Target, a CENP-V/GFA domain-containing protein from Pseudomonadota: MSDLMKNAFRAQCQCGQLSVSFTQAPVAQLVCHCRDCQAISGLPYTNIAFFKTEEQCAQGQFDPIDMTGGSGKPKQYRRCSQCNGFLYATVDVLTGLLGVAADKLEPPFEFNPMAHVWTSEKAPEVEIPSGVFQFPKAPPFRPGKKVGTAAT

Starting design, a 68-residue minibinder: SLRAVTEDIVATLREMQQGNDSEGYDAEQAIGQATDRILNNEALTPAERREVRAEVMRLMRAYVAAQQ

The two are predicted to dock like this:
Amino acid sequence: MSDLMKNAFRAQCQCGQLSVSFTQAPVAQLVCHCRDCQAISGLPYTNIAFFKTEEQCAQGQFDPIDMTGGSGKPKQYRRCSQCNGFLYATVDVLTGLLGVAADKLEPPFEFNPMAHVWTSEKAPEVEIPSGVFQFPKAPPFRPGKKVGTAAT
Amino acid sequence: SLRAVTEDIVATLREMQQGNDSEGYDAEQAIGQATDRILNNEALTPAERREVRAEVMRLMRAYVAAQQ
Repeated sequence: MSDLMKNAFRAQCQCGQLSVSFTQAPVAQLVCHCRDCQAISGLPYTNIAFFKTEEQCAQGQFDPIDMTGGSGKPKQYRRCSQCNGFLYATVDVLTGLLGVAADKLEPPFEFNPMAHVWTSEKAPEVEIPSGVFQFPKAPPFRPGKKVGTAAT
Repeated sequence: SLRAVTEDIVATLREMQQGNDSEGYDAEQAIGQATDRILNNEALTPAERREVRAEVMRLMRAYVAAQQ
């Protein structure tokens, strides 16, 4: 029984030293266009899958990069200490969630974003399809929570 | 329960719809694609997914129409 729930979702850096795995599917998937994500990933945008940290199994060593998110709350990007590849991040405003670089999730995972966020900082060459939600800044909902809990 | 899943998805989509007014935005397509992405992460049978999807789309079409 417990073996059926082990580590169905796994990501690792290019060199394999840093890795993380989860037993359940991500609670949200977003494309982040913010400037910090661009700088850290080296890509014009970053595909992010959010998982509950209570289910994580993490291995390896990372170098933390501390920043202030758009909410004014801390966030921390984590790169492999050997190959410098970005793998996952924490955002203090999203307690209990880990944002994983979805490009690093192993097959058969398919990235299926619900929205694009921080589009006000989008790289000019990037085109966002008309049939997807997009928000200039943070989404009006918390990943993994009912929409509207913050709006009360 | 399928009803609880449906209600959670509709609540999420209503909030996302309220916050989106991009030029050239296609609400029907955005809602449909987001619904499909959310349902891919639910532990549902194919038949259950079709049932939930149909009800979500029905409720969201009514919601969008009421906002006009």

The site centres on the target's hydrophobic M114 and F133, amid loops whose backbone is open to hydrogen bonding. The binder meets it with two helices and the loop between them. All structures and changes in binding described here come from calculation, and none has been measured.

What does Q33→T do in the binder's second helix, where the glutamine only grazes target G131? It is predicted to diminish binding, and the starting design stays. The variant cannot be placed reliably on the target, so its contacts are unknown. Threonine branches close to the backbone and may suit a helix less well.

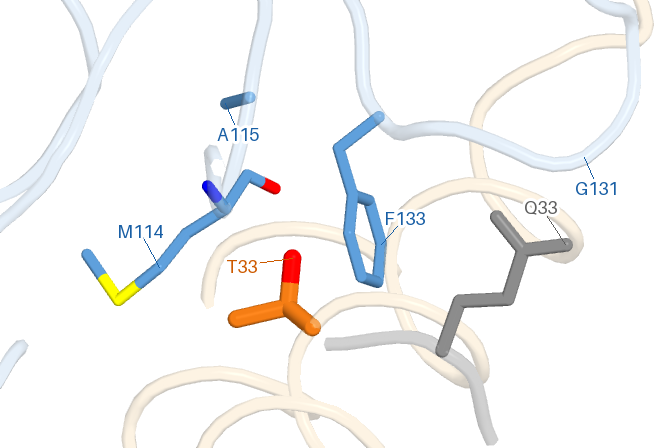
Q33→T is overlaid on the earlier pose near target M114, G131 and F133, with the old side chain gray, the new one orange and target residues blue. In every panel, a dashed line is a polar contact in that particular model; the description keeps to bonds found in a majority of the models.

How does Y25→L fare, given that this loop tyrosine rests against target F133? It ranks lower than the start. No dependable pose emerges, but leucine may be a poor stand-in for one aromatic ring lying against another.

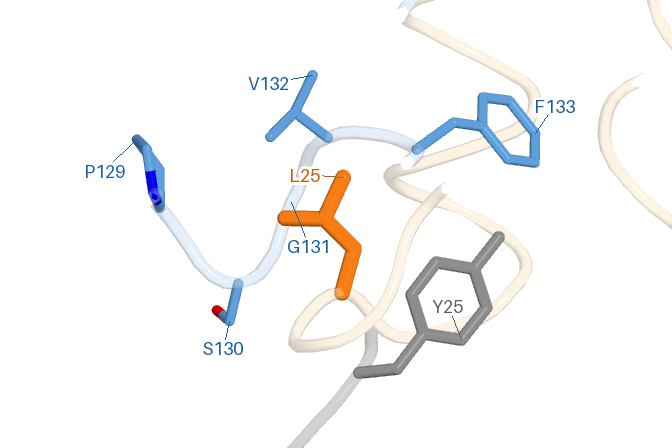
Y25→L is overlaid on the earlier pose beside target residues P129 to F133.

What about D26→K, at a loop residue whose backbone hydrogen-bonds to that of target S130? Predicted binding is reduced, so D26 stays. The pose is again uncertain. Lysine could in principle make the same backbone bond, which suggests that the reversed charge or an altered loop shape is responsible.

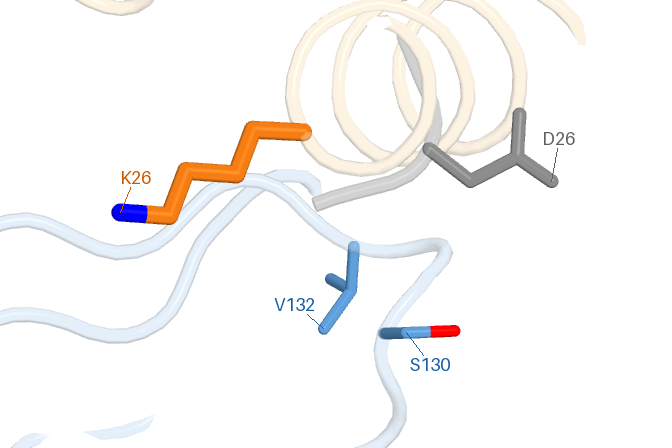
D26→K is overlaid on the earlier pose near target S130 and V132.

What follows from R37→N in the second helix, where the arginine lies against target N112 and M114? Predicted binding is greatly improved, and this becomes the best design so far. The asparagine still touches M114 and hydrogen-bonds to the backbone of target Q29 and N112. Elsewhere, binder D21 gains a backbone bond with target Q134 and contact with P136, while binder Q33 bonds to the backbone of target P113. A short amide probably fits these backbone groups well and lets the helix settle closer.

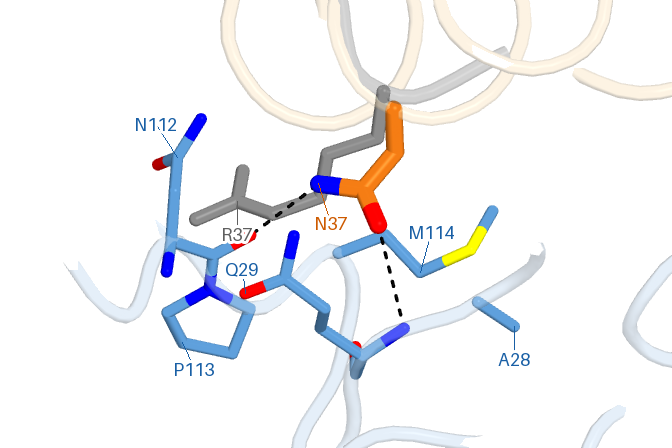
R37→N is shown with the two binders superimposed, near target Q29, N112 and M114.

How do D8→A and N20→L fare together? Binder D8 touches target V147 and bonds to the backbone of G148, while binder N20 touches target F133 and bonds to the backbone of Q134. The pair is strongly disfavored by the calculation and is dropped. Both new residues keep the packing but lose the hydrogen bonds, and binder D21 loses its backbone bond too. Removing polar anchors is a plausible cause, though the two substitutions cannot be judged separately.

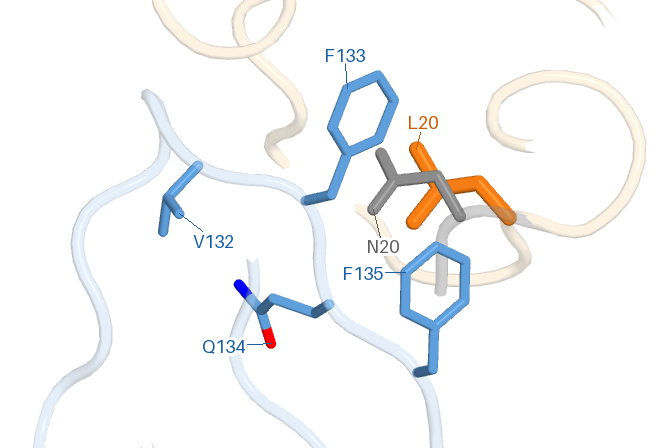
N20→L is shown beside target residues V132 to F135.

What happens with A30→M, where the second-helix alanine sits against target V132 and F133 and shares a backbone bond with G131? The variant is expected to be a weaker binder, so alanine stays. Methionine touches all three residues, but the backbone bond goes. Binder Y25 and I31 lose target F133, and binder D26 loses its bond to target S130, as though the larger side chain props the surfaces apart.

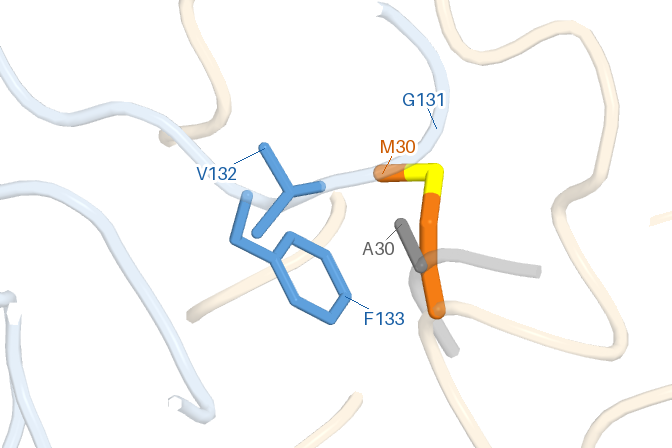
A30→M is shown against target G131, V132 and F133.

And I9→W, at a first-helix residue that leans on target V147? It ranks lower and is set aside. Tryptophan only brushes target M114 and V147. Binder S22 and N37 pick up contacts, but D21 loses its hold on target Q134 and P136, and binder Q33 its bond to target P113. The bulky ring may shift the binder without finding a pocket.

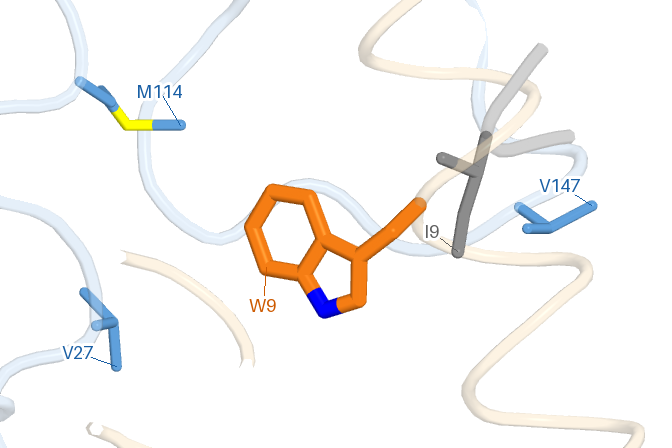
I9→W is shown near target V27, M114 and V147.

What does E42→Y do just past the second helix, where the glutamate touches target V147 and bonds to its backbone? It is predicted to boost binding and is carried forward with N37. Tyrosine lies against target K146 instead. Binder T12 now meets target F141, and binder N40 meets target A25 and bonds to the backbone of P26. An aromatic ring suits lysine's long hydrocarbon stem, though the gain may also come from these other contacts.

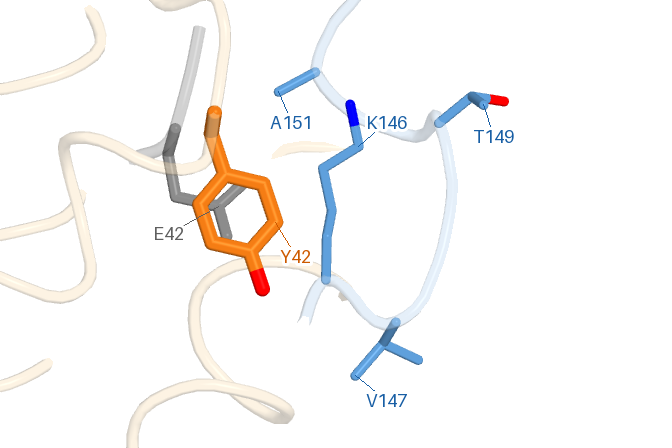
E42→Y is shown near target K146, V147 and T149.

What comes of pairing Q17→V with Q33→R? Binder Q17, in the first helix, scarcely reaches target F133, while binder Q33 touches and hydrogen-bonds to target N112 and bonds to the backbone of P113. The calculation favors the pair, and both join the best design so far. Valine packs against F133. Arginine keeps a bond to N112, trades the P113 bond for one to the backbone of target G131, and touches V132. Either the added hydrophobic contact or the longer reach could account for the gain.

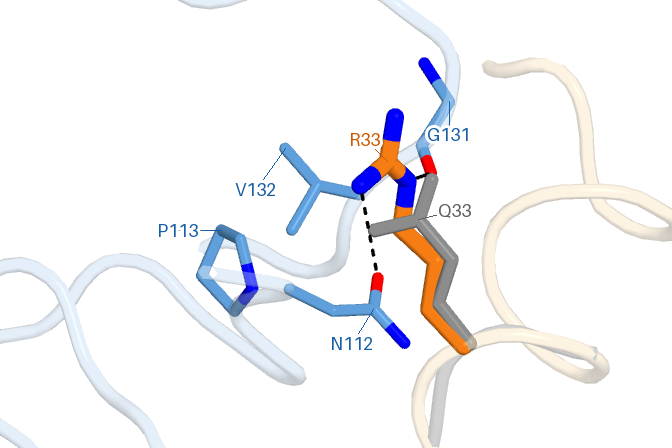
Q33→R is shown among target N112, P113, G131 and V132.

How does N20→V fare alone, at the loop residue that touches target F133 and bonds to the backbone of Q134? Predicted binding is reduced, and asparagine stays. Valine keeps the F133 contact but cannot make the side-chain bond. Binder S22 also loses target Q134, although binder N41 gains a bond to target K146. As with leucine earlier, packing alone seems insufficient here.

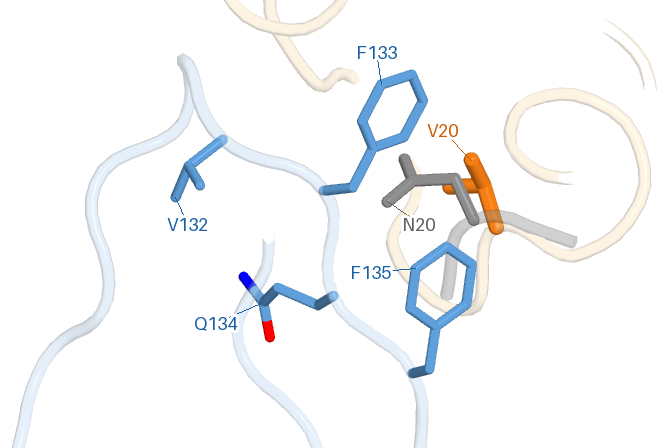
N20→V is shown beside target residues V132 to F135.

What about D21→T next door, where the aspartate pairs backbone to backbone with target Q134 and touches P136? Predicted binding is essentially unchanged, so D21 is retained. Threonine keeps both contacts and adds a bond to the Q134 backbone, and binder E15 reaches target P140. The backbone pairing, which either residue supplies, may be what matters.

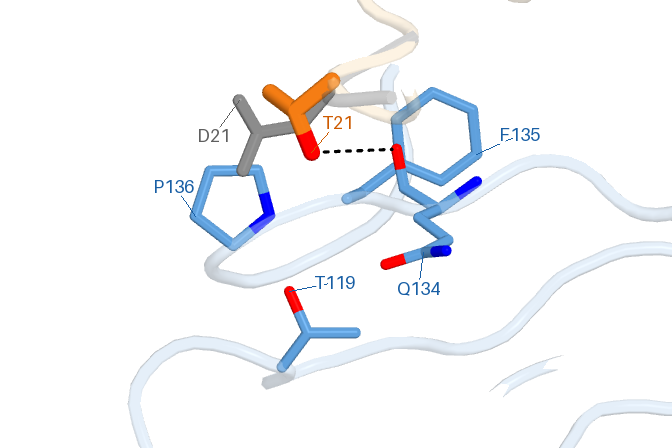
D21→T is shown near target Q134, F135 and P136.

What does A43→G do, at a loop position with no lasting target contact? The variant ranks about level and is not adopted. Glycine makes no steady contact either, which probably explains the indifference.

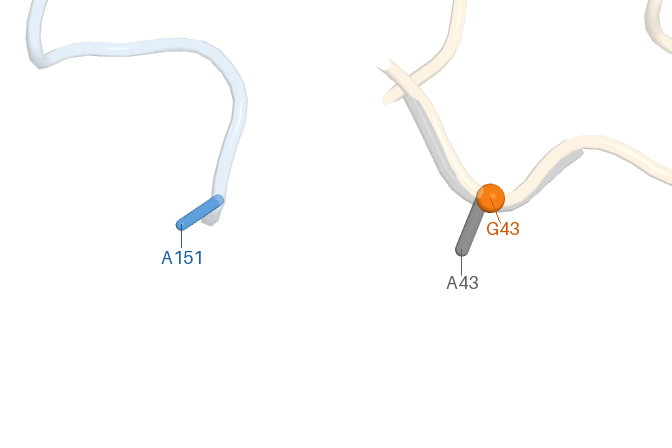
A43→G is shown with target A151.

How do S22→T and N41→D fare together? Binder S22 touches target Q134, and binder N41, ending the second helix, touches target V27 and G144 and bonds to the V27 backbone. The calculation shows no real preference, and neither is kept. Threonine holds the same contact. Aspartate gives up the V27 bond but gains a salt bridge with target K52 and bonds to the backbone of G144, K145 and K146. The cost of stripping water from a charge may offset these gains.

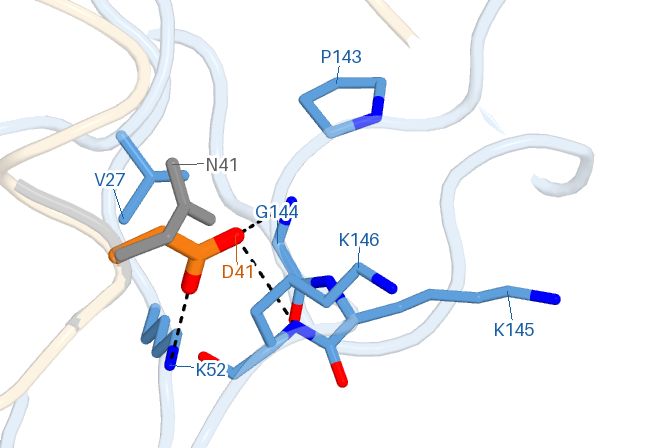
N41→D is shown among target V27, K52 and G144 to K146.

And D8→E, where the first-helix aspartate now rests on target V147? Predicted binding stays about the same, and D8 remains. Glutamate only skims target K146, V147 and T149, suggesting that this edge contact contributes little.

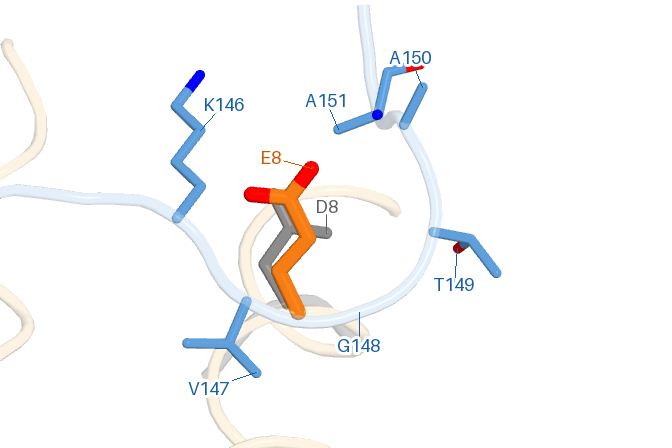
D8→E is shown beside target residues K146 to A151.

What happens when N20→S accompanies N37→Q? Binder N20 touches target F133 and bonds to the Q134 backbone, while binder N37 touches target Q29 and M114 and bonds to the backbone of Q29 and N112. This variant is expected to be a far weaker binder and is dropped. Both new residues keep those contacts, so the local picture does not explain the result. Binder R33 gains packing, but N40 loses target A25 and P26, and binder N41 loses its bond to target V27. The longer glutamine might displace the helix end, though the serine could also be responsible.

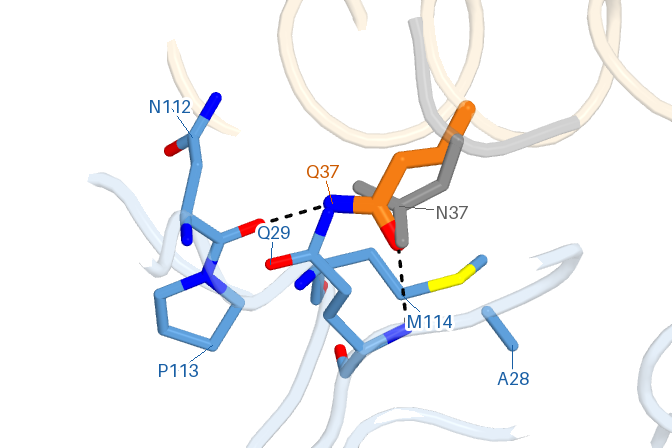
N37→Q is shown near target Q29, N112 and M114.

What about N41→G with Y42→F? Binder N41 bonds to the backbone of target V27 and touches V27 and G144, and binder Y42 lies on target K146. The pair ranks about the same as the best design so far, which stands. Glycine only grazes target V27 and K52, and phenylalanine target V147. The contacts do not explain why so little changes.

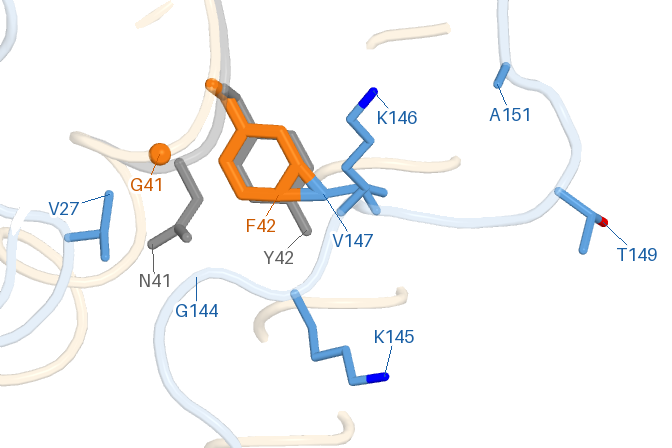
N41→G and Y42→F are shown near target V27 and G144 to V147.

What does N37→L do, where the asparagine bonds to the backbone of target Q29 and N112 and touches Q29 and M114? It is predicted to diminish binding. Leucine, similar in size, keeps the packing but makes neither bond. Binder N40 again loses target A25 and P26, despite added packing by binder E15 and R33. This suggests that the amide's hydrogen bonds matter beyond its shape.

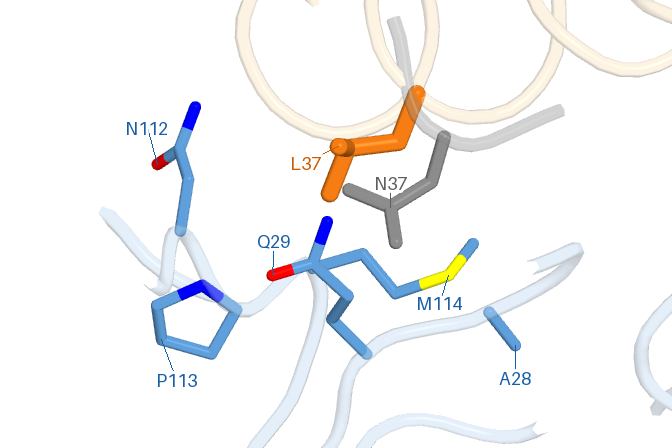
N37→L is shown near target Q29, N112 and M114.

The best design overall carries Q17→V, Q33→R, R37→N and E42→Y. It ranks far higher than the start, and its interface is modelled with confidence.

Its sequence: SLRAVTEDIVATLREMVQGNDSEGYDAEQAIGRATDNILNNYALTPAERREVRAEVMRLMRAYVAAQQ

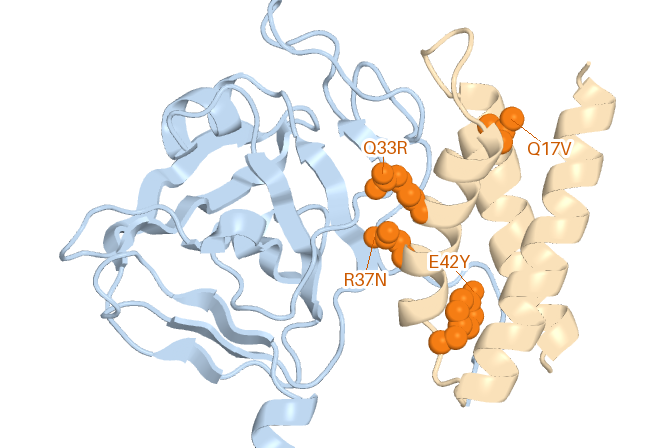
The whole final complex shows the target in pale blue, the binder in pale orange and the side chains that differ from the start as orange spheres.

What, then, does this target want from a binder? The predictions favor hydrophobic cover for target M114 and F133, supplied by binder M16, V17, Y25, A30, I31, A34 and I38, with tyrosine preferred to leucine at 25 and a small side chain at 30. Around that patch they favor polar groups that reach the target's backbone, above all asparagine at binder position 37, and also at 20. Tyrosine is preferred to glutamate at 42, and V17 and R33 are favored as a pair.

Binder positions 8, 21, 22, 41 and 43 tolerate some change, and extra contacts there need not improve predicted binding. The calculation disfavors bulk at 9 and 30, lysine at 26, threonine at 33, and hydrophobic replacements for the asparagines at 20 and 37.